The target is a cyclic nucleotide-binding domain-containing protein from Chryseobacterium, or possibly one domain of it: METLIKSILQHVPLSPEEIAACKSFWTEKILEKGDFLLRNGEVCRYDSYIISGVVKAFCINEENGNEEILFLAIDHWWATDIASFSKQKPSIYNIQAVEKTKLLQISHQSFQKMLREKLIWFNRIYFFS

The starting design is a minibinder of 63 residues: MNEFYKKVIDDVLKNFDELKKGLGMTDKEGEEFLKEYESRDDQTKAHRGVLIYDAYEQAKKAQ

Co-folded model of the target and the binder:
């Protein structure tokens, strides 16, 4: 939370009320080692930012059952199937914590509310973080 | 998936003037956006590209 707020404040001054509103869109989530954030076939309902930790995004190879890693994400990366999140359609891959991971999440519903309200700090969260 | 990322990135760059105007960015804000956008890896570019198009579509509906 603090990292995102600091990034926004570097570019746009916010009142205490605006800071509180910004924080209200995000929730913390903790994944233990091995926890799944997203499974293949689920709709990705959250855009997830890594505060600390490591996740892997992967598919299962149908021929041999092995994991095929698409990407690893660490501190300050997004851990999201962005196509699934944007379109609200089933994900094509899995996202799993490799170690204990702390996330900030915004739901698709809250993200759409941010867009409708044209909140000025939206650009700072996504375009400069 | 690389083809999806590449398509999103190409669309952002090709259509940036329209995106900038639809989102109400000043020319200075647009220049800063592109500088930062082009400095990032393809995964980050695709993530931001998908979301900026979502924002653009929402802004057009509000007109």
């Amino acid at each position: 939370m603090e990292t995102l707020i600091k990034s926004i404040l570097q570019h746009v001054p916010l009142s205490p009320e605006e800071i509180a509103a910004c924080k209200s869109f995000w929730t913390e989530k903790i994944l233990e080692k091995g926890d799944f954030l997203l499974r293949n076939g689920e709709v990705c309902r959250y855009d997830s930012y890594i505060i600390s930790g490591v996740v892997k995004a992967f598919c299962i190879n149908e021929e041999n059952g092995n994991e095929e890693i698409l990407f690893l994400a660490i501190d300050h990366w997004w851990a999201t199937d962005i196509a699934s999140f944007s379109k609200q359609k089933p994900s094509i891959y899995n996202i799993q914590a490799v170690e204990k991971t702390k996330l900030l999440q915004i739901s698709h519903q809250s993200f759409q509310k941010m867009l409708r309200e044209k909140l000025i700090w939206f650009n700072r969260i996504y375009f400069f973080s | 998936m690389n083809e999806f990322y590449k398509k999103v990135i190409d669309d952002v760059l090709k259509n940036f003037d329209e995106l900038k105007k639809g989102l109400g960015m000043t020319d200075k804000e647009g220049e800063e956006f592109l500088k930062e956008y082009e400095s990032r890896d393809d995964q980050t570019k695709a993530h931001r590209g998908v979301l900026i198009y979502d924002a653009y579509e929402q802004a057009k509906k509000a007109q």

The site is largely hydrophobic, and the binder covers it mainly with helix 3. Along that helix, Gln43 lies against target Phe71, His47 hydrogen-bonds to target Asp47, and Arg48 and Ile52 meet target Phe127. Binder Leu51 sits among nonpolar and aromatic side chains, Asp54 hydrogen-bonds to target Ser86, and Gln58 reaches target Leu115 and Arg116. All structures and binding effects described here are predictions, not measurements. Each trial is built on and compared with the best design so far, called the working design.

Trial 1 combines p.Glu36Val, p.Gln43Lys, p.Leu51Val and p.Ala55Val, and predicted affinity decreases. In the starting design, binder Leu51 touches target Ile82, Phe85, Phe111 and Tyr126, while Ala55 rests against target Phe122. Valine might underfill the first space and crowd the second. The variant cannot be placed reliably on the target, however, and no single substitution can be blamed.

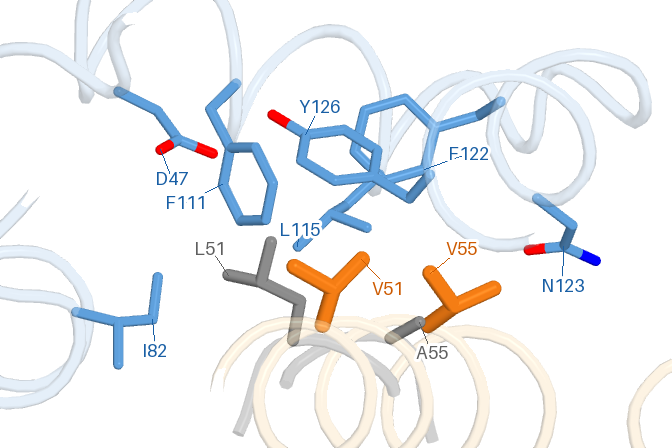
Binder substitutions p.Leu51Val and p.Ala55Val, with old side chains in gray, new ones in orange, and target residues including Ile82, Phe111, Phe122 and Tyr126 in blue. These views use one predicted model apiece and draw its polar contacts as dashes; only those that persist from model to model count as bonds in the text.

Trial 2 makes p.Glu32Trp, and predicted affinity is essentially unchanged. On binder helix 2, the glutamate lies against target Phe128, whereas the tryptophan meets target His11. Binder Tyr5 also picks up contacts with target Ile82 and Ala83. This rearrangement brings no evident net benefit, so the starting design stays.

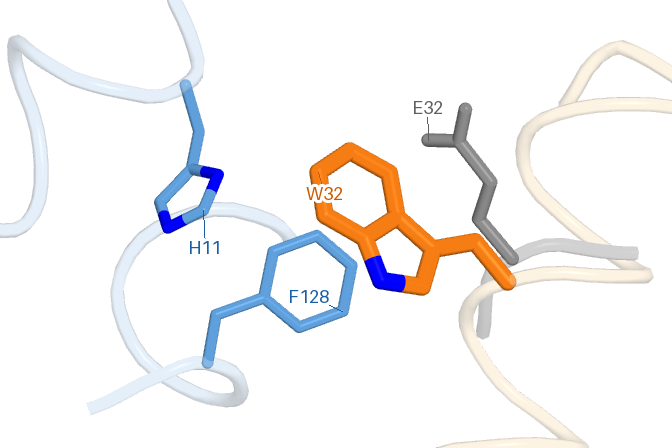
Substitution p.Glu32Trp with target His11 and Phe128.

Trial 3, p.Tyr5Trp, is superior by the score. The tyrosine on binder helix 1 only grazes target Phe71, but tryptophan settles against it, probably because its larger ring system spans the gap. Elsewhere, binder Asp41 gains contact with target Trp77, and Gln43 hydrogen-bonds to the backbone of target Trp78. This variant becomes the working design.

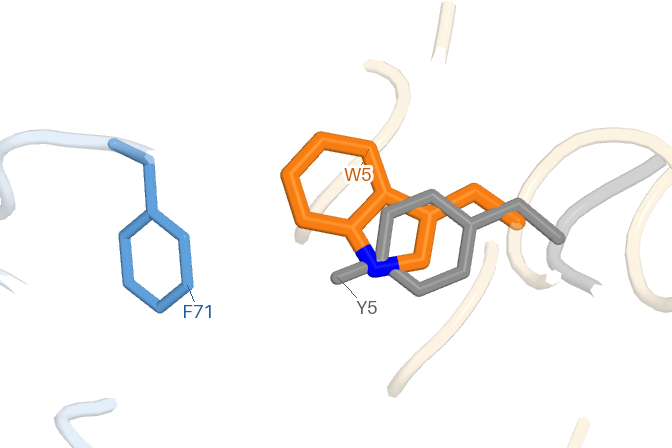
Substitution p.Tyr5Trp beside target Phe71.

Trial 4 introduces p.Asp41Trp, p.Gln43Lys, p.His47Ile and p.Ala55Val. Predicted affinity decreases sharply. In the working design, binder Gln43 bonds to the target backbone and His47 to target Asp47. An isoleucine side chain cannot hydrogen-bond, and lysine differs from glutamine in reach and charge. Lost polar contacts are thus a plausible cause, although there is no dependable model of the new complex to check.

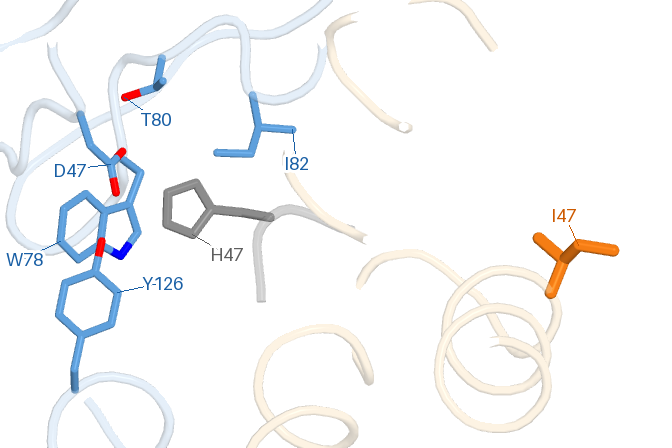
Substitution p.His47Ile, laid onto the earlier design's pose, with target Asp47, Trp78, Ile82 and Tyr126.

Trial 5 brings together p.Leu23Tyr, p.Arg40Leu, p.Gln43Phe and p.Arg48Ser, and is far inferior by the score. Before the change, binder Arg40, Gln43 and Arg48 all hydrogen-bond to the target backbone, with Arg48 also lying along target Phe127. Leucine and phenylalanine lack polar side-chain groups, and serine is much shorter than arginine. Those bonds may therefore be lost, but how this variant sits on the target is uncertain.

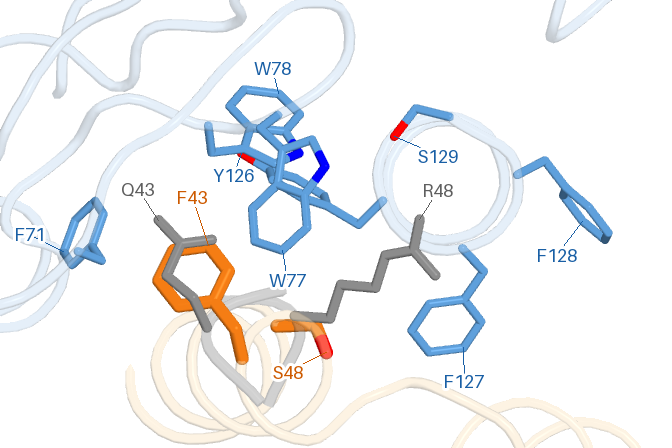
Substitutions p.Arg48Ser and p.Gln43Phe with target Phe71, Trp77, Trp78, Phe127 and Ser129.

In trial 6, with p.Thr44Gln and p.Asp54Leu, predicted affinity increases. At the beginning of binder helix 3, Thr44 has no lasting partner, while the longer glutamine reaches target Trp77 and bonds to the backbone of target Trp78. Further along, position 54 exchanges its hydrogen bond to target Ser86 for nonpolar contact with target Phe111 and Leu115. Either change could explain the gain, which comes despite some losses elsewhere, including the bond from binder Arg40 to target Ser129. Both substitutions are carried forward.

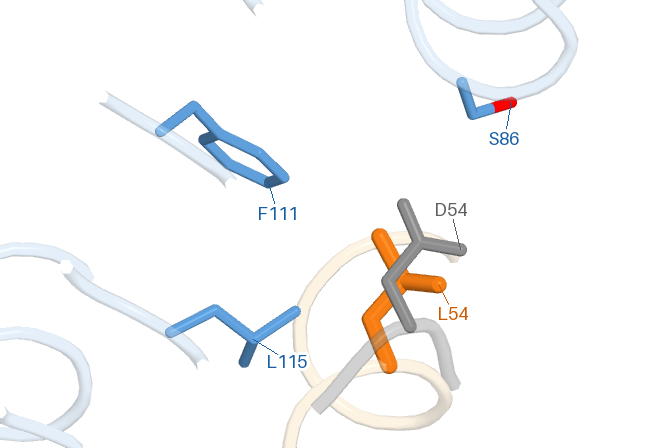
Substitution p.Asp54Leu among target Ser86, Phe111 and Leu115.

Trial 7 tests p.Glu29Leu, and predicted affinity decreases greatly. The glutamate on binder helix 2 makes no consistent contact here, whereas leucine touches target Arg124, Phe127 and Phe128. Other contacts appear too, but binder Arg48, Leu51 and Ala55 all lose their packing against target Phe127. One reading is that the leucine draws this ring away from helix 3. A new contact at the edge of an interface may cost more at its centre than it adds.

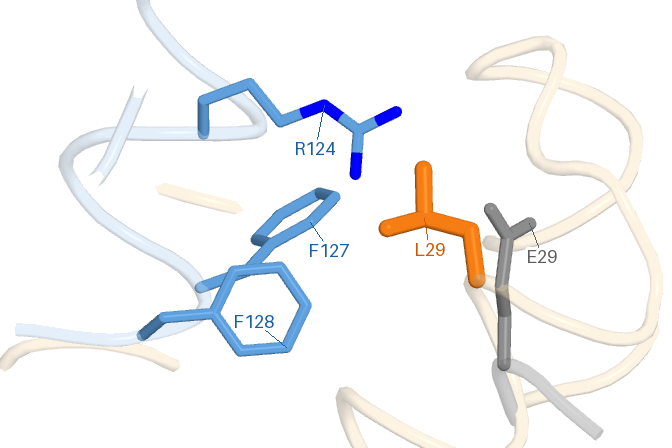
Substitution p.Glu29Leu with target Arg124, Phe127 and Phe128.

Trial 8 pairs p.Gln44Thr with p.Arg48Tyr, and the result is markedly inferior by the score. Returning to threonine removes that position's contacts with target Trp77 and Trp78. Binder Tyr48 lies against target Trp78 and Phe127 but lacks the arginine's hydrogen bonds to the backbone of target Tyr126 and Phe127. Aromatic contact apparently does not repay the lost bonds, though the two effects cannot be separated.

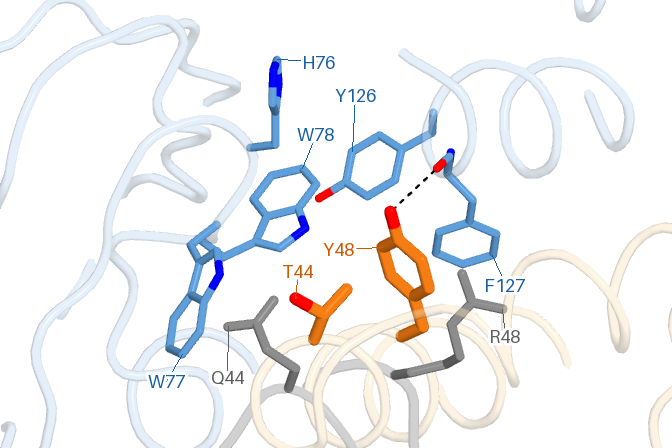
Substitutions p.Arg48Tyr and p.Gln44Thr near target Trp77, Trp78, Tyr126 and Phe127.

Trial 9 introduces p.Arg40Leu, p.Asp41Pro, p.Gln43His and p.Gln58Glu. Predicted affinity increases substantially. Binder His43 keeps the contact with target Phe71, adds target Trp77, and bonds to the target backbone at Leu72 instead of Trp78. Binder Pro41 touches target Trp77 as the aspartate does, and may stiffen the loop before helix 3. Position 40 remains without a regular partner. Binder Glu58 retains target Leu115, Arg116 and Leu119 as neighbours, and its negative charge may suit the arginine. Elsewhere, binder Glu29 forms a salt bridge with target Arg124. The credit belongs to the group, and all four substitutions enter the working design.

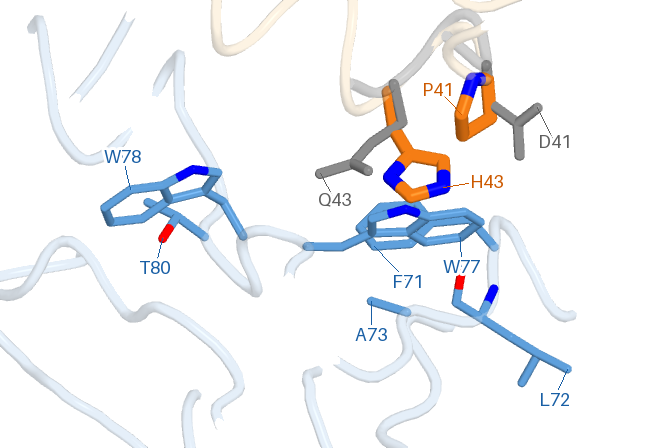
Substitutions p.Gln43His and p.Asp41Pro with target Phe71, Leu72, Trp77 and Trp78.

Trial 10 combines p.Phe4Ile, p.Glu29Asn, p.Leu51Val and p.Leu54Asp, giving a large decrease in predicted affinity. Binder position 4 loses target Ala83, position 29 loses its salt bridge, and the shorter Val51 no longer reaches target Phe122. Binder Asp54 only brushes target Phe111, where leucine packs. The whole binder shifts, gaining contact with target Trp121 while its Trp5 leaves target Phe71. Several anchors seem to weaken at once.

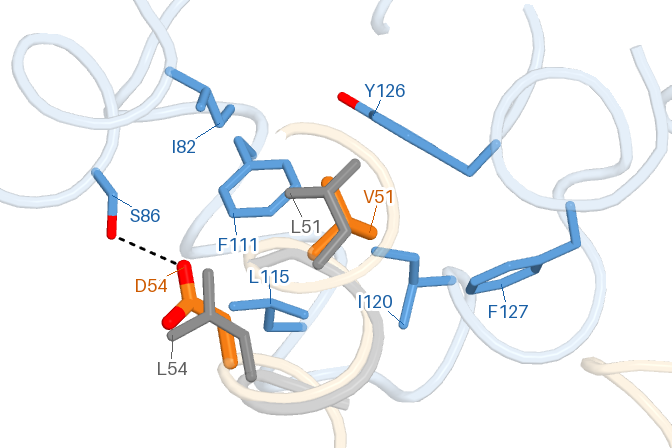
Substitutions p.Leu51Val and p.Leu54Asp with target Ser86, Phe111, Leu115, Tyr126 and Phe127.

Trial 11, p.His43Tyr with p.Gln44Val, is far inferior by the score. Binder Tyr43 preserves the histidine's contacts, including the backbone hydrogen bond, and adds target Ala73. Binder Val44 loses both the packing and the hydrogen bond that glutamine makes at target Trp77 and Trp78. Suspicion falls on the valine, which is also a poorer helix former, but neither substitution is tested alone.

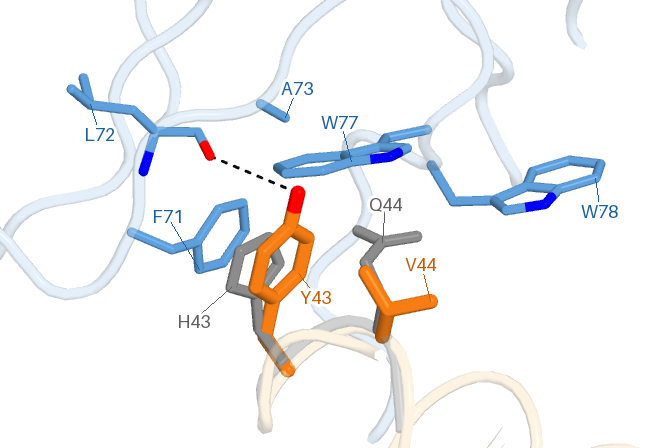
Substitutions p.His43Tyr and p.Gln44Val beside target Phe71, Leu72, Ala73, Trp77 and Trp78.

Trial 12 makes p.Ile52Leu, and the score stays about level. Both side chains reach from binder helix 3 to target Phe127. They are isomers of similar hydrophobicity, so this contact seems to tolerate a change in branching. The working design keeps Ile52.

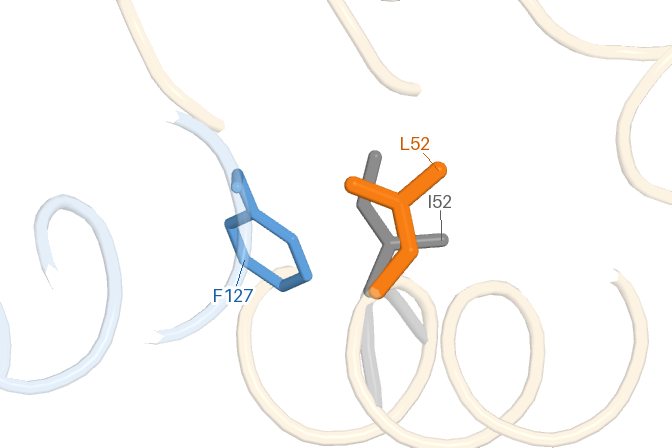
Substitution p.Ile52Leu next to target Phe127.

In trial 13, with p.Leu23Ala and p.Gln44Leu, predicted affinity decreases. Binder Leu23 scarcely meets target Asn123, while Ala23 hydrogen-bonds to it through its own backbone. Binder Leu44 still covers target Trp77 and Trp78 but cannot make the glutamine's hydrogen bond, and the bond from binder His43 to target Leu72 also disappears. This suggests that packing alone is not enough at position 44, although the alanine may contribute to the result.

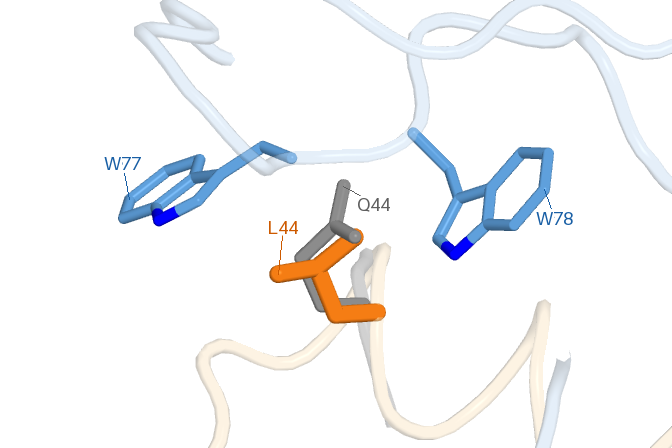
Substitution p.Gln44Leu with target Trp77 and Trp78.

Trial 14 applies p.Leu23Asn, p.His43Trp, p.Gln44Val and p.His47Tyr, and is much inferior by the score. Binder His43, Gln44 and His47 hydrogen-bond to target Leu72, Trp78 and Asp47, respectively. Enlarging both histidines while shortening the glutamine probably disrupts this cluster. The variant yields no trustworthy binding geometry, so its contacts are unknown.

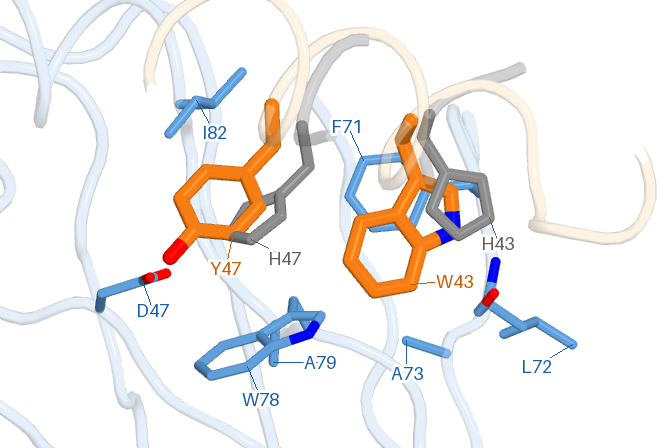
Substitutions p.His47Tyr and p.His43Trp, laid onto the earlier design's pose, with target Asp47, Phe71, Leu72, Trp78 and Ile82.

Trial 15 pairs p.Glu29Ile with p.His47Tyr, and predicted affinity decreases steeply. Isoleucine cannot maintain the salt bridge to target Arg124. Tyrosine may be too long for the histidine's place among target Asp47, Trp78, Ile82 and Tyr126. Both explanations are inferred from the working design, since the variant's placement is unresolved.

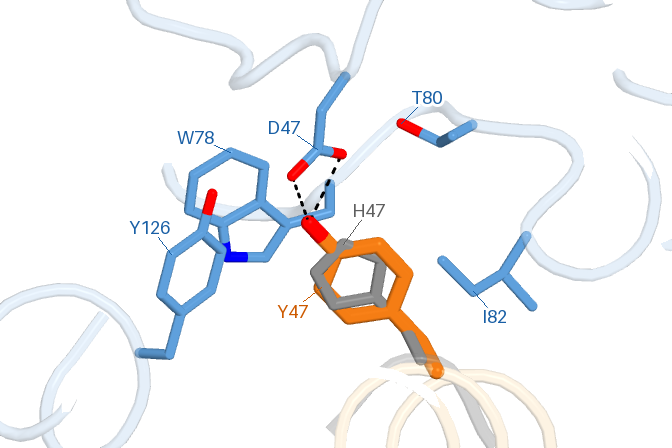
Substitution p.His47Tyr among target Asp47, Trp78, Ile82 and Tyr126.

Trial 16 tests p.His47Ile with p.Ile52Leu, and is strongly inferior by the score. Binder Ile47 still touches target Trp78 and Ile82, but loses target Tyr126 and the hydrogen bond to target Asp47. Binder Leu52 stays on target Phe127, while binder Arg48 leaves it. Because p.Ile52Leu alone is about neutral in the same working design, losing the histidine is the likely cause.

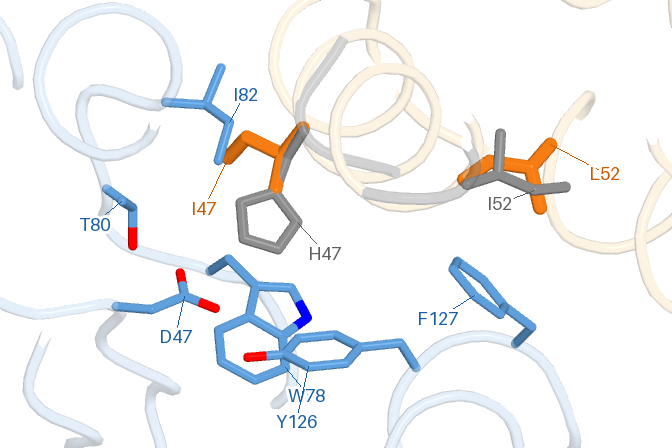
Substitutions p.His47Ile and p.Ile52Leu with target Asp47, Trp78, Ile82, Tyr126 and Phe127.

The best design overall comes from trial 9 and carries p.Tyr5Trp, p.Arg40Leu, p.Asp41Pro, p.Gln43His, p.Thr44Gln, p.Asp54Leu and p.Gln58Glu. Its interface is modelled with confidence, and its predicted affinity is far above that of the starting design. Its sequence is: MNEFWKKVIDDVLKNFDELKKGLGMTDKEGEEFLKEYESLPDHQKAHRGVLIYLAYEEAKKAQ

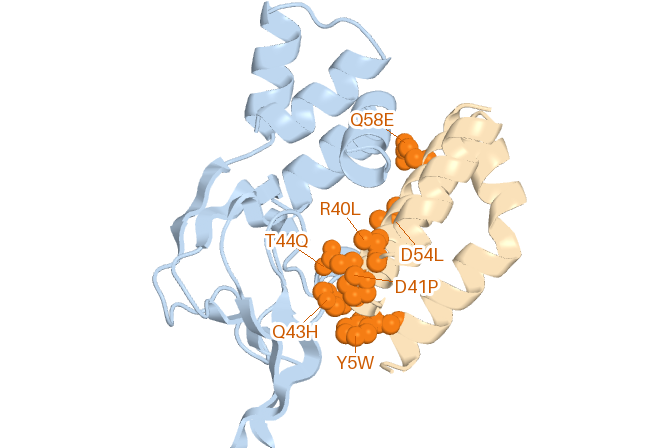
The whole final complex, with the target in pale blue, the binder in pale orange, and side chains that differ from the start as orange spheres.

Against this target, the predictions favor a helix with hydrogen-bonding side chains at one end and a hydrophobic face beyond them. At the polar end, the best-supported choice is histidine at binder position 47, which bonds to target Asp47 while fitting among aromatic neighbours. Binder Gln44 and His43 likewise combine packing with hydrogen bonds, here to the target backbone, though their evidence comes from grouped substitutions. The same caution applies to binder Pro41 and Glu58, and to the leucines at 51 and 54, which together cover target Phe111, Phe122, Tyr126 and Phe127. Position 52 accepts isoleucine or leucine.

Around that helix, the predictions favor tryptophan at binder position 5, against target Phe71, and glutamate at 29, near target Arg124. They disfavor leucine at 29, and designs that replace binder His47 or Arg48, put a short or nonpolar side chain at 44, or shorten Leu51 to valine. Added hydrophobic contact appears most useful where it leaves the polar end of helix 3 and the packing around target Phe127 intact.